Designing a minibinder against a MerR-family transcriptional regulator

The site on this MerR-family DNA-binding transcriptional regulator poses a problem of mixed chemistry. Its helices present tyrosines, aliphatic side chains and arginines, while its loops offer glycines and small polar residues. A binder has to cover nonpolar surface without stranding polar groups, which lose their water partners when buried. All structures here are computed, and every verdict on binding is a prediction scored from a modeled interface rather than a measurement.

The target sequence is: MRIGELAQRTGVSVRSLRYYEETGLLTPVRRPSGYREYREDDIRTVRAIRVMLAAGLGTGTIAELLPCMVDDGQVLAAACSGLLPDLNRERERINDAVAELLAARDVLDSIIDATAPTSGNGADACRASSW

The 75-residue starting binder is: MRTAIRRLAYRMRQGMPQSEAEFHIMIILADGGRSEEAARRAKEAIRRAYADPRITPQEAFDEIMAIFREEEENQ

Structure prediction before any mutation:
């Protein structure tokens, strides 16, 4: 199939498909006529790239995962157990970022609670002060 | 799209390589139906943020969002 049909069947823009090609994530079949053609398996490849990009994975990590990724239309899964360390590393990075954001929220919650209008006498004095 | 760009700015603060940030912004904008000119301008904003340590990823995010407002107004 040509790039336009691949874009239509995957819901990924033609521009994005060309970017995937430029970075080596997607490789068309070269015809003698010079046309780029894509196989049915490329639909699965494009869908996997889209999911992994949405998860925020880098292109190097995506390139390592692609040979082992399976998409049966319901669940994207890594077929190669040798990739588990890489996937765990990405999960740990995400968990660390979540923990950092939660800690920041806890600080803000503490500040808000200390300045709430129904707080004790200290909050009333601070809030009522005109200086 | 806004969420994706905000996550990209956070990833830049966490040390994402410049080439990865440029690739992600180009994908986000292409899939968001933005013009190639808007995508090129957004990529330039990313490049400036990496070249000048005084530009924060949040400032790059704000610049990119301003590009999109201009495009919507000029359609």
């Amino acid at each position: 199939m040509r790039i336009g049909e691949l874009a239509q069947r995957t819901g990924v823009s033609v521009r994005s498909l060309r970017y995937y090609e430029e970075t080596g994530l997607l490789t068309p079949v070269r015809r003698p006529s010079g046309y780029r053609e894509y196989r049915e398996d490329d639909i699965r490849t494009v869908r996997a790239i889209r999911v992994m990009l949405a998860a925020g994975l880098g292109t190097g990590t995506i390139a390592e995962l692609l040979p082992c990724m399976v998409d049966d239309g319901q669940v994207l899964a890594a077929a190669c157990s040798g990739l588990l360390p890489d996937l765990n590393r990405e999960r740990e990075r995400i968990n660390d970022a979540v923990a950092e954001l939660l800690a920041a929220r806890d600080v803000l919650d503490s500040i808000i609670d200390a300045t709430a209008p129904t707080s004790g006498n200290g909050a009333d004095a601070c809030r009522a002060s005109s200086w | 799209m806004r969420t994706a760009i905000r996550r990209l700015a956070y990833r830049m603060r966490q040390g994402m390589p410049q080439s990865e940030a440029e690739f992600h912004i180009m994908i986000i904008l292409a899939d968001g139906g933005r013009s190639e000119e808007a995508a090129r301008r957004a990529k330039e904003a990313i490049r400036r943020a990496y070249a000048d340590p005084r530009i924060t990823p949040q400032e790059a995010f704000d610049e990119i969002m301003a590009i999109f407002r201009e495009e919507e107004e000029n359609q």

This starting design has no reliable modeled pose. Each mutant is compared with the parent sequence, meaning the best design up to that point. Substitutions always refer to the binder, and target residues are identified as such.

The first mutant, E20→D in helix 2, is predicted to be advantageous. A defined pose appears, with D20 lying against target G58 and hydrogen bonding to both the backbone and side chain of target T59. Aspartate is one methylene shorter than glutamate, which probably places its carboxylate at a better distance from this loop. The substitution is carried forward.

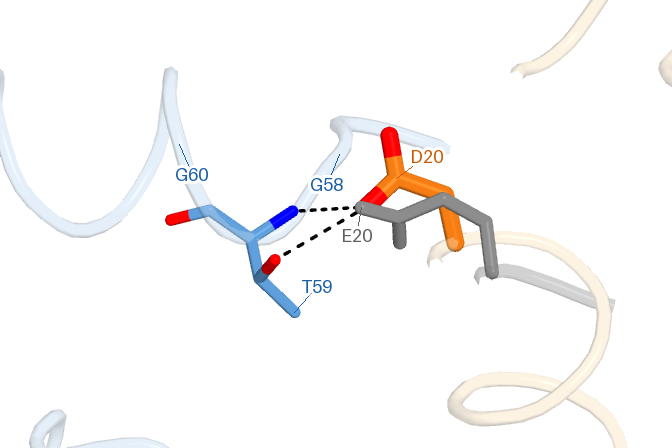
E20→D near target G58, T59 and G60, with the old side chain in gray, the new one in orange and target residues in blue. Here and below, any dashes link polar atoms that lie close in one sampled model; the text goes by what most predictions agree on, which may be fewer bonds.

With H24→Q/M26→L/I27→V, all in helix 2, predicted affinity increases. H24 touches target L53 and G56 and bonds to the L57 backbone, whereas Q24 bonds to the backbone of target L53. L26 takes over methionine's contact with target Y19. The smaller V27 keeps target Y19, gives up isoleucine's packing on S16, Y20 and L53, and makes a backbone hydrogen bond to S16. Binder Q14 loses its bond to the target R93 backbone. The helix may seat better with less bulk, though credit cannot be divided. All three substitutions join the parent sequence.

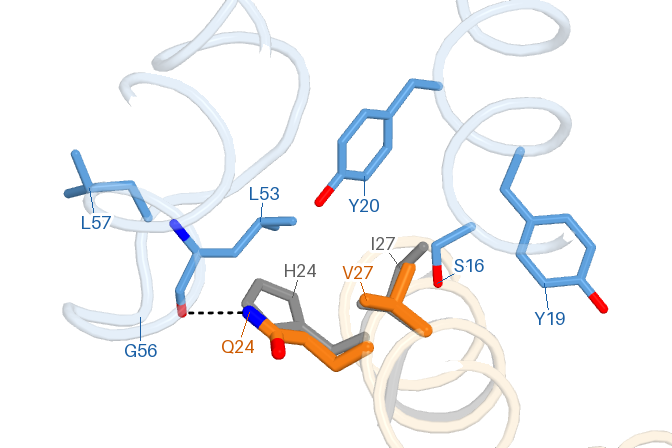
I27→V and H24→Q beside target S16, Y19, Y20, L53, G56 and L57.

M16→Y/F23→M/Q24→R ranks far worse, and the model no longer places the binder reliably. In the parent, loop residue M16 only grazes target G56, but F23 nestles among target Y19, Y20, T23, L53 and T59. A flexible methionine may fill that space less well than a flat ring, and arginine may not reproduce the bond from Q24 to the target L53 backbone.

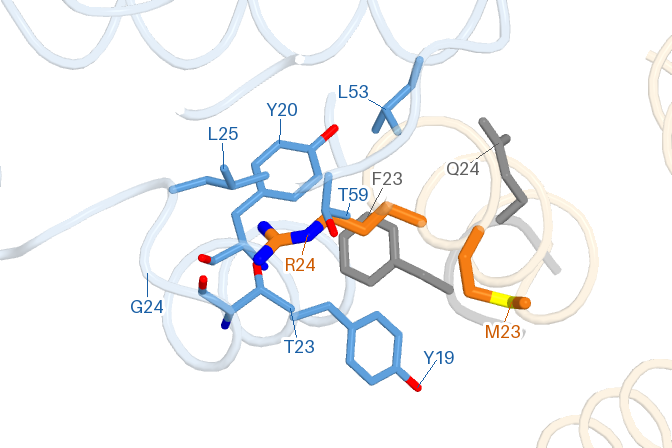
F23→M and Q24→R overlaid on the parent's pose, with target Y19, Y20, T23, L53 and T59.

The mutant F23→L/L26→I/E36→R is a much poorer predicted binder, also without a dependable pose. Leucine keeps position 23 nonpolar but removes the ring, isoleucine alters the shape facing target Y19, and arginine brings a positive charge to where E36, in helix 3, rests on target R15. Any of these could contribute.

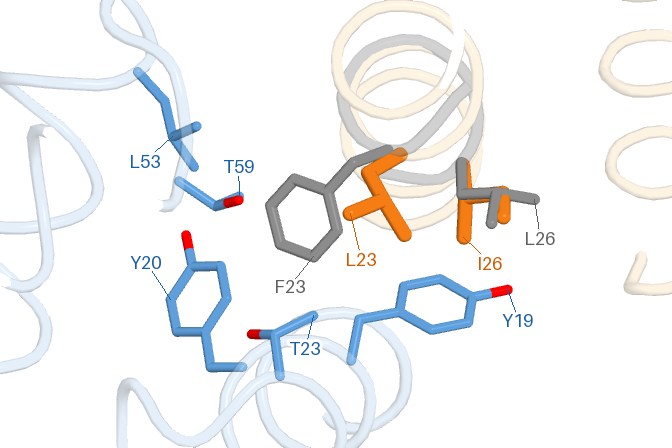
F23→L and L26→I overlaid on the parent's pose, with target Y19, Y20, T23, L53 and T59.

Y10→F/R11→F/R34→H is superior by the score. In helix 1, F10 stays on target A97 while giving up tyrosine's hydrogen bond to target E100, and F11 covers target A55 as well as the G56 that arginine touches. Loop residue H34 preserves the backbone bond to target R15. Elsewhere, M16 settles against target G56 and Q24 against target L53, while D20 loses its bond to the target T59 side chain. Nonpolar rings plausibly suit the small alanines and glycine here, although no substitution is isolated. This becomes the parent sequence.

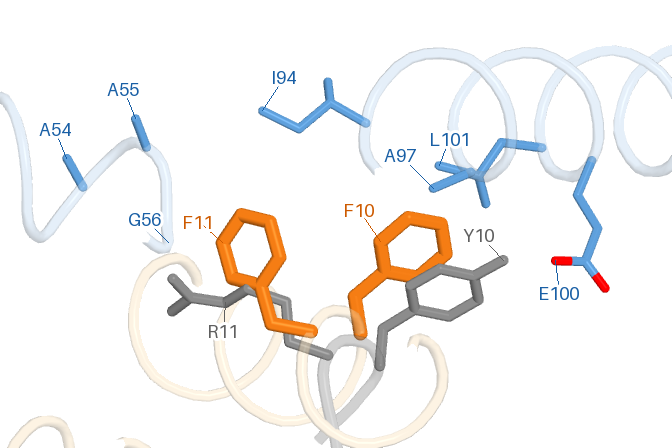
R11→F and Y10→F near target A54, A55, G56, I94, A97, E100 and L101.

For R7→I/L26→I/A39→D, predicted affinity decreases sharply and the pose becomes uncertain. R7, in helix 1, lies against target A54 and donates a hydrogen bond to its backbone, which an isoleucine side chain cannot do. A39 merely brushes target R15, and an acid there brings no evident rescue. L26→I recurs in a failed pose, so its β-branching, generally awkward in helices, is suspect but unproven.

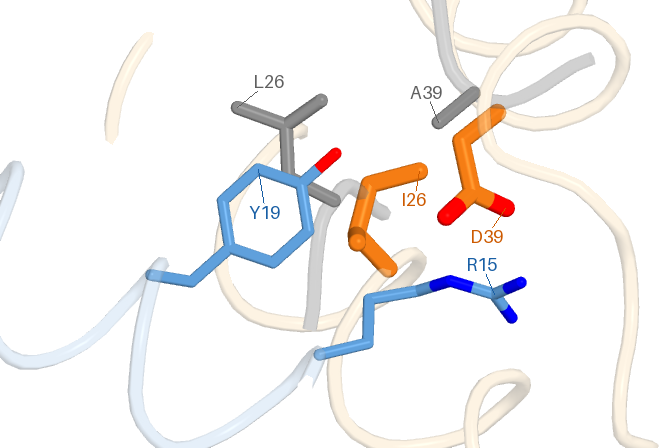
L26→I and A39→D with target R15 and Y19.

L26→N/A30→S/E36→R is predicted to be damaging. N26 still meets target Y19, but with a polar amide in place of hydrocarbon. S30, in helix 2, keeps alanine's contact with target R15 and adds packing on S16 and a backbone bond to S13. However, R36 leaves target R15, possibly through charge repulsion, and H34 loses its bond to that residue. The gains at position 30 apparently do not compensate.

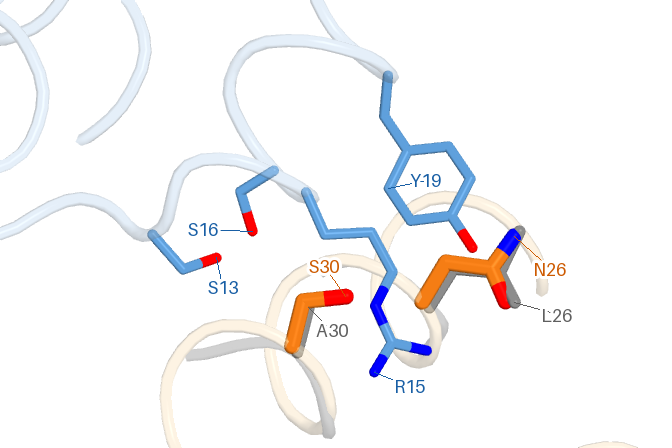
A30→S and L26→N beside target S13, R15, S16 and Y19.

F23→D/D31→S/S35→K proves far inferior by the score, with no trustworthy pose. It puts a charge into the largely nonpolar space around F23 and removes the D31 carboxylate, which in the parent hydrogen bonds from helix 2 to target S13 and S16. Loop position 35, only lightly touching target R15, also gains a like charge. The first two changes seem the likelier causes.

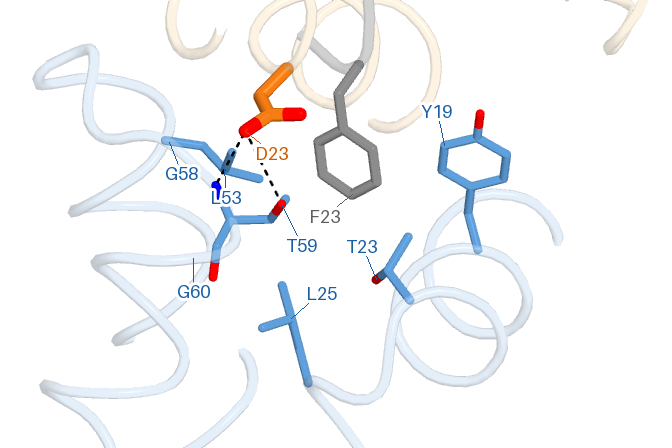
F23→D among target Y19, T23, L25, L53, G58, T59 and G60.

D20→L on its own is predicted to be severely damaging, and the defined pose disappears. Leucine is roughly aspartate's size, but its side chain cannot accept a hydrogen bond from the target T59 backbone. Since glutamate also gives no reliable pose in the starting design, this position appears to need both polarity and short reach.

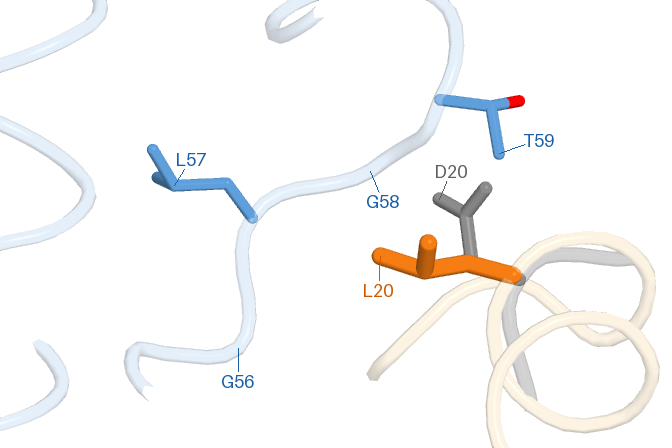
D20→L overlaid on the parent's pose, with target G56, L57, G58 and T59.

F10→I is predicted to be tolerated, ranking about level with the parent. The contact shifts from target A97 to target L101, one helical turn along. One nonpolar contact seems to stand in for another, suggesting that the ring is dispensable. The parent keeps F10.

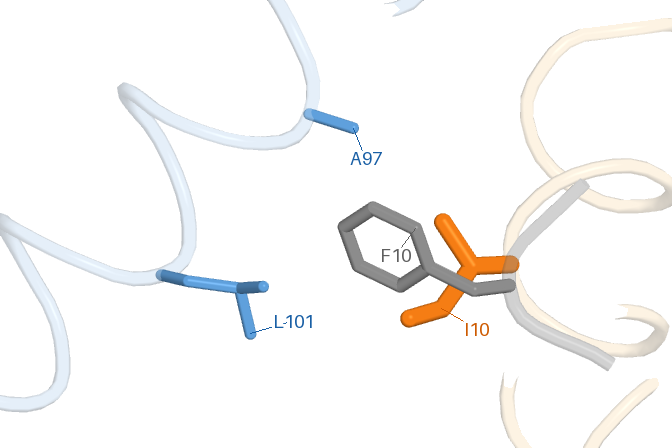
F10→I with target A97 and L101.

R7→K/F11→W/D31→P ranks much worse. K7 scarcely reaches target A54 and lacks arginine's hydrogen bond, W11 keeps target G56 but loses A55, and P31 forfeits the bonds to target S13 and S16. Proline may also distort helix 2. V27 gains packing on target L53, and A30 on target S16 and Y19, but the V27 bond to target S16 goes, along with the packing of Q24 on target L53 and of E36 on target R15.

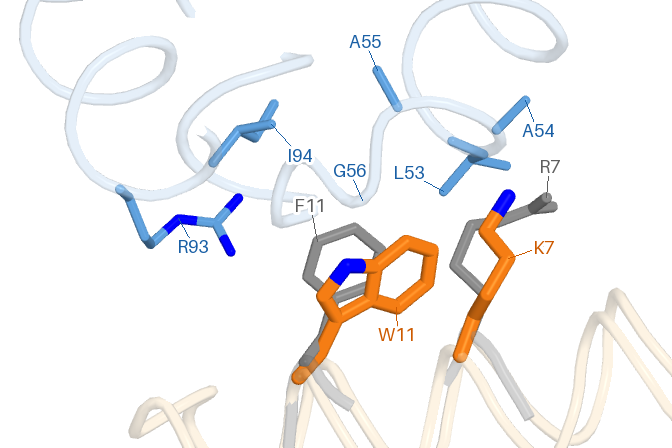
F11→W and R7→K near target L53, A54, A55, G56, R93 and I94.

Predicted affinity decreases greatly with R7→M/A30→V/S35→G. Neither M7 nor G35 holds a target contact, while V30 remains on target R15. The backbone bonds from V27 to target S16 and from H34 to target R15 are lost. Salt bridges form from R13 to target E100 and from E36 to target R15, and D20 regains the target T59 side chain, yet these do not offset the losses. Added charge pairs evidently do not guarantee a better ranking.

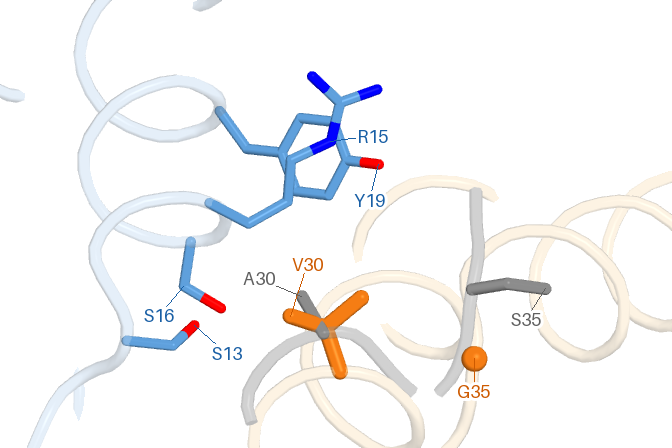
A30→V and S35→G beside target S13, R15, S16 and Y19.

T3→E/Q14→L/F68→V is a better predicted binder. In helix 1, Q14 only skims target R93, A97 and E100, whereas L14 packs against target I94, a natural hydrocarbon pairing. Position 3 in helix 1 and position 68 in helix 4 have no persistent target contact before or after. L14 is thus the most plausible contributor, though indirect effects of the others cannot be excluded. All three are carried forward.

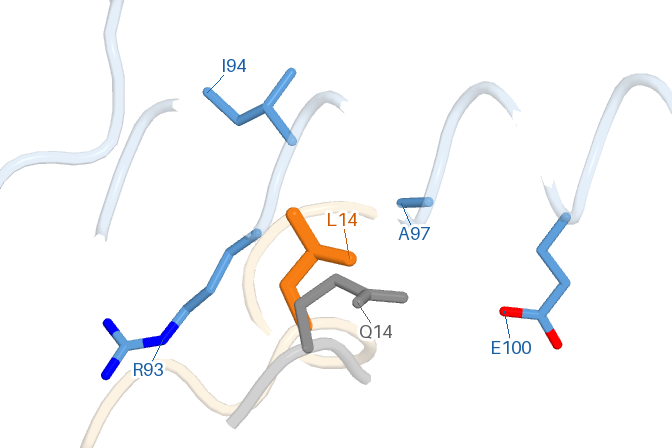
Q14→L near target R93, I94, A97 and E100.

R13→Q leaves predicted affinity essentially unchanged. This helix 1 arginine makes only glancing contact with target L101, and glutamine makes no lasting contact, so there is probably little to lose. The parent retains R13.

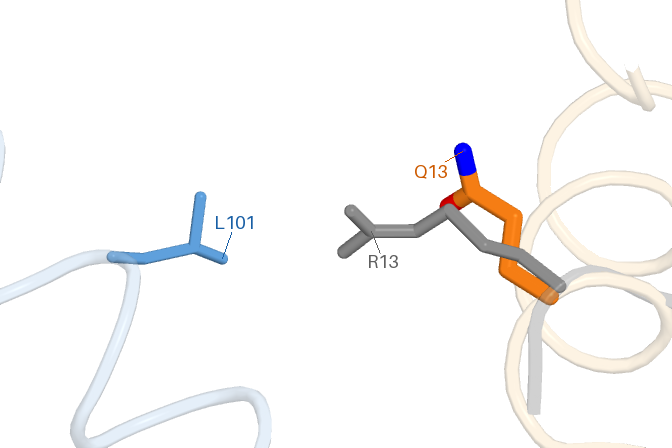
R13→Q with target L101.

The substitution E36→V is predicted to be tolerated, with no clear gain or loss. Valine rests on target R15 as glutamate does, suggesting that a negative charge is not required here. E36 stays in the parent sequence.

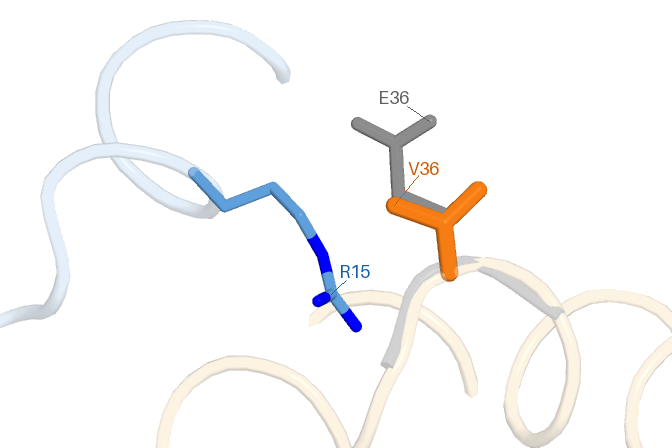
E36→V with target R15.

F11→S/D31→Y/E36→W is inferior by a wide margin in the score and yields no settled pose. Serine removes the ring that by now covers target A55, G56 and I94. Tyrosine replaces the compact carboxylate bonded to target S13 and S16, and tryptophan adds bulk beside target R15. Lost packing, lost hydrogen bonds and crowding are all possible causes.

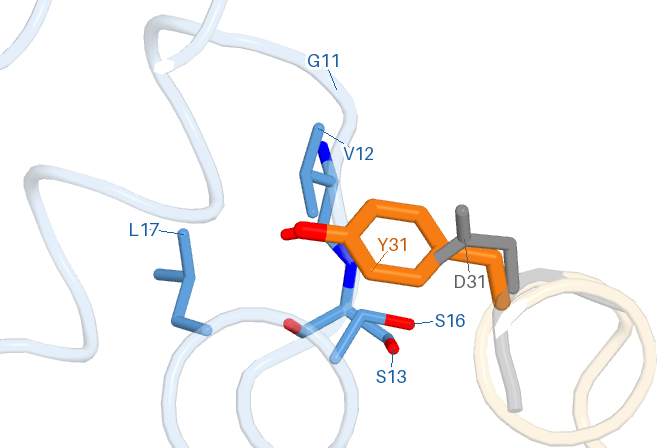
D31→Y overlaid on the parent's pose, with target G11, V12, S13, S16 and L17.

The best design overall is the T3→E/Q14→L/F68→V mutant, which inherits E20→D, H24→Q/M26→L/I27→V and Y10→F/R11→F/R34→H. It ranks far better than the start and has a confidently predicted interface.

Its sequence is: MREAIRRLAFFMRLGMPQSDAEFQILVILADGGHSEEAARRAKEAIRRAYADPRITPQEAFDEIMAIVREEEENQ

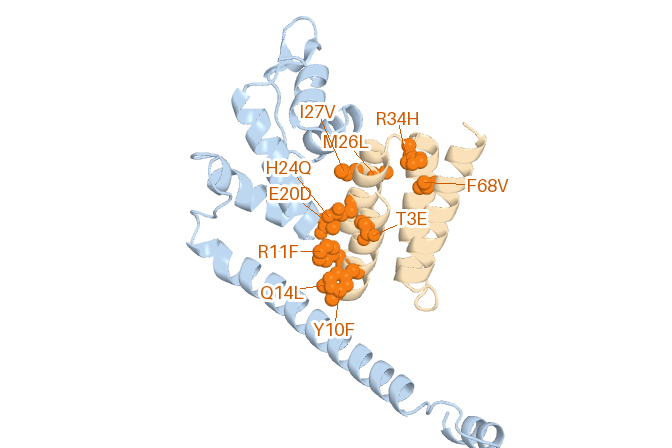
The whole final complex, with the target in pale blue, the binder in pale orange and side chains that differ from the start as orange spheres.

The predictions favor a binder whose helix 2 has a nonpolar center between two short acids. D20, bonded to the target T59 backbone, has the most direct support. D31 bonds to target S13 and S16, and F23 sits among target Y19, Y20, T23, L53 and T59. Every mutant replacing either ranks far worse, though always alongside other substitutions. Around them, the models favor Q24 at the target L53 backbone, L26 and V27 on target Y19, a small A30 against target R15, and backbone bonds from V27 to target S16 and H34 to target R15.

On helix 1, the predictions favor nonpolar side chains: F11 over target A55, G56 and I94, L14 on target I94, and phenylalanine or isoleucine at position 10, with M16 in the following loop covering target G56. R7 is worth keeping, since all mutants replacing it rank far worse, although it is not among the final model's main contacts. Position 13 accepts glutamine and position 36 valine. The changes to avoid are leucine or glutamate at position 20 and, less certainly, loss of the ring at 23 or the acid at 31, isoleucine or asparagine at 26, and positive charge facing target R15.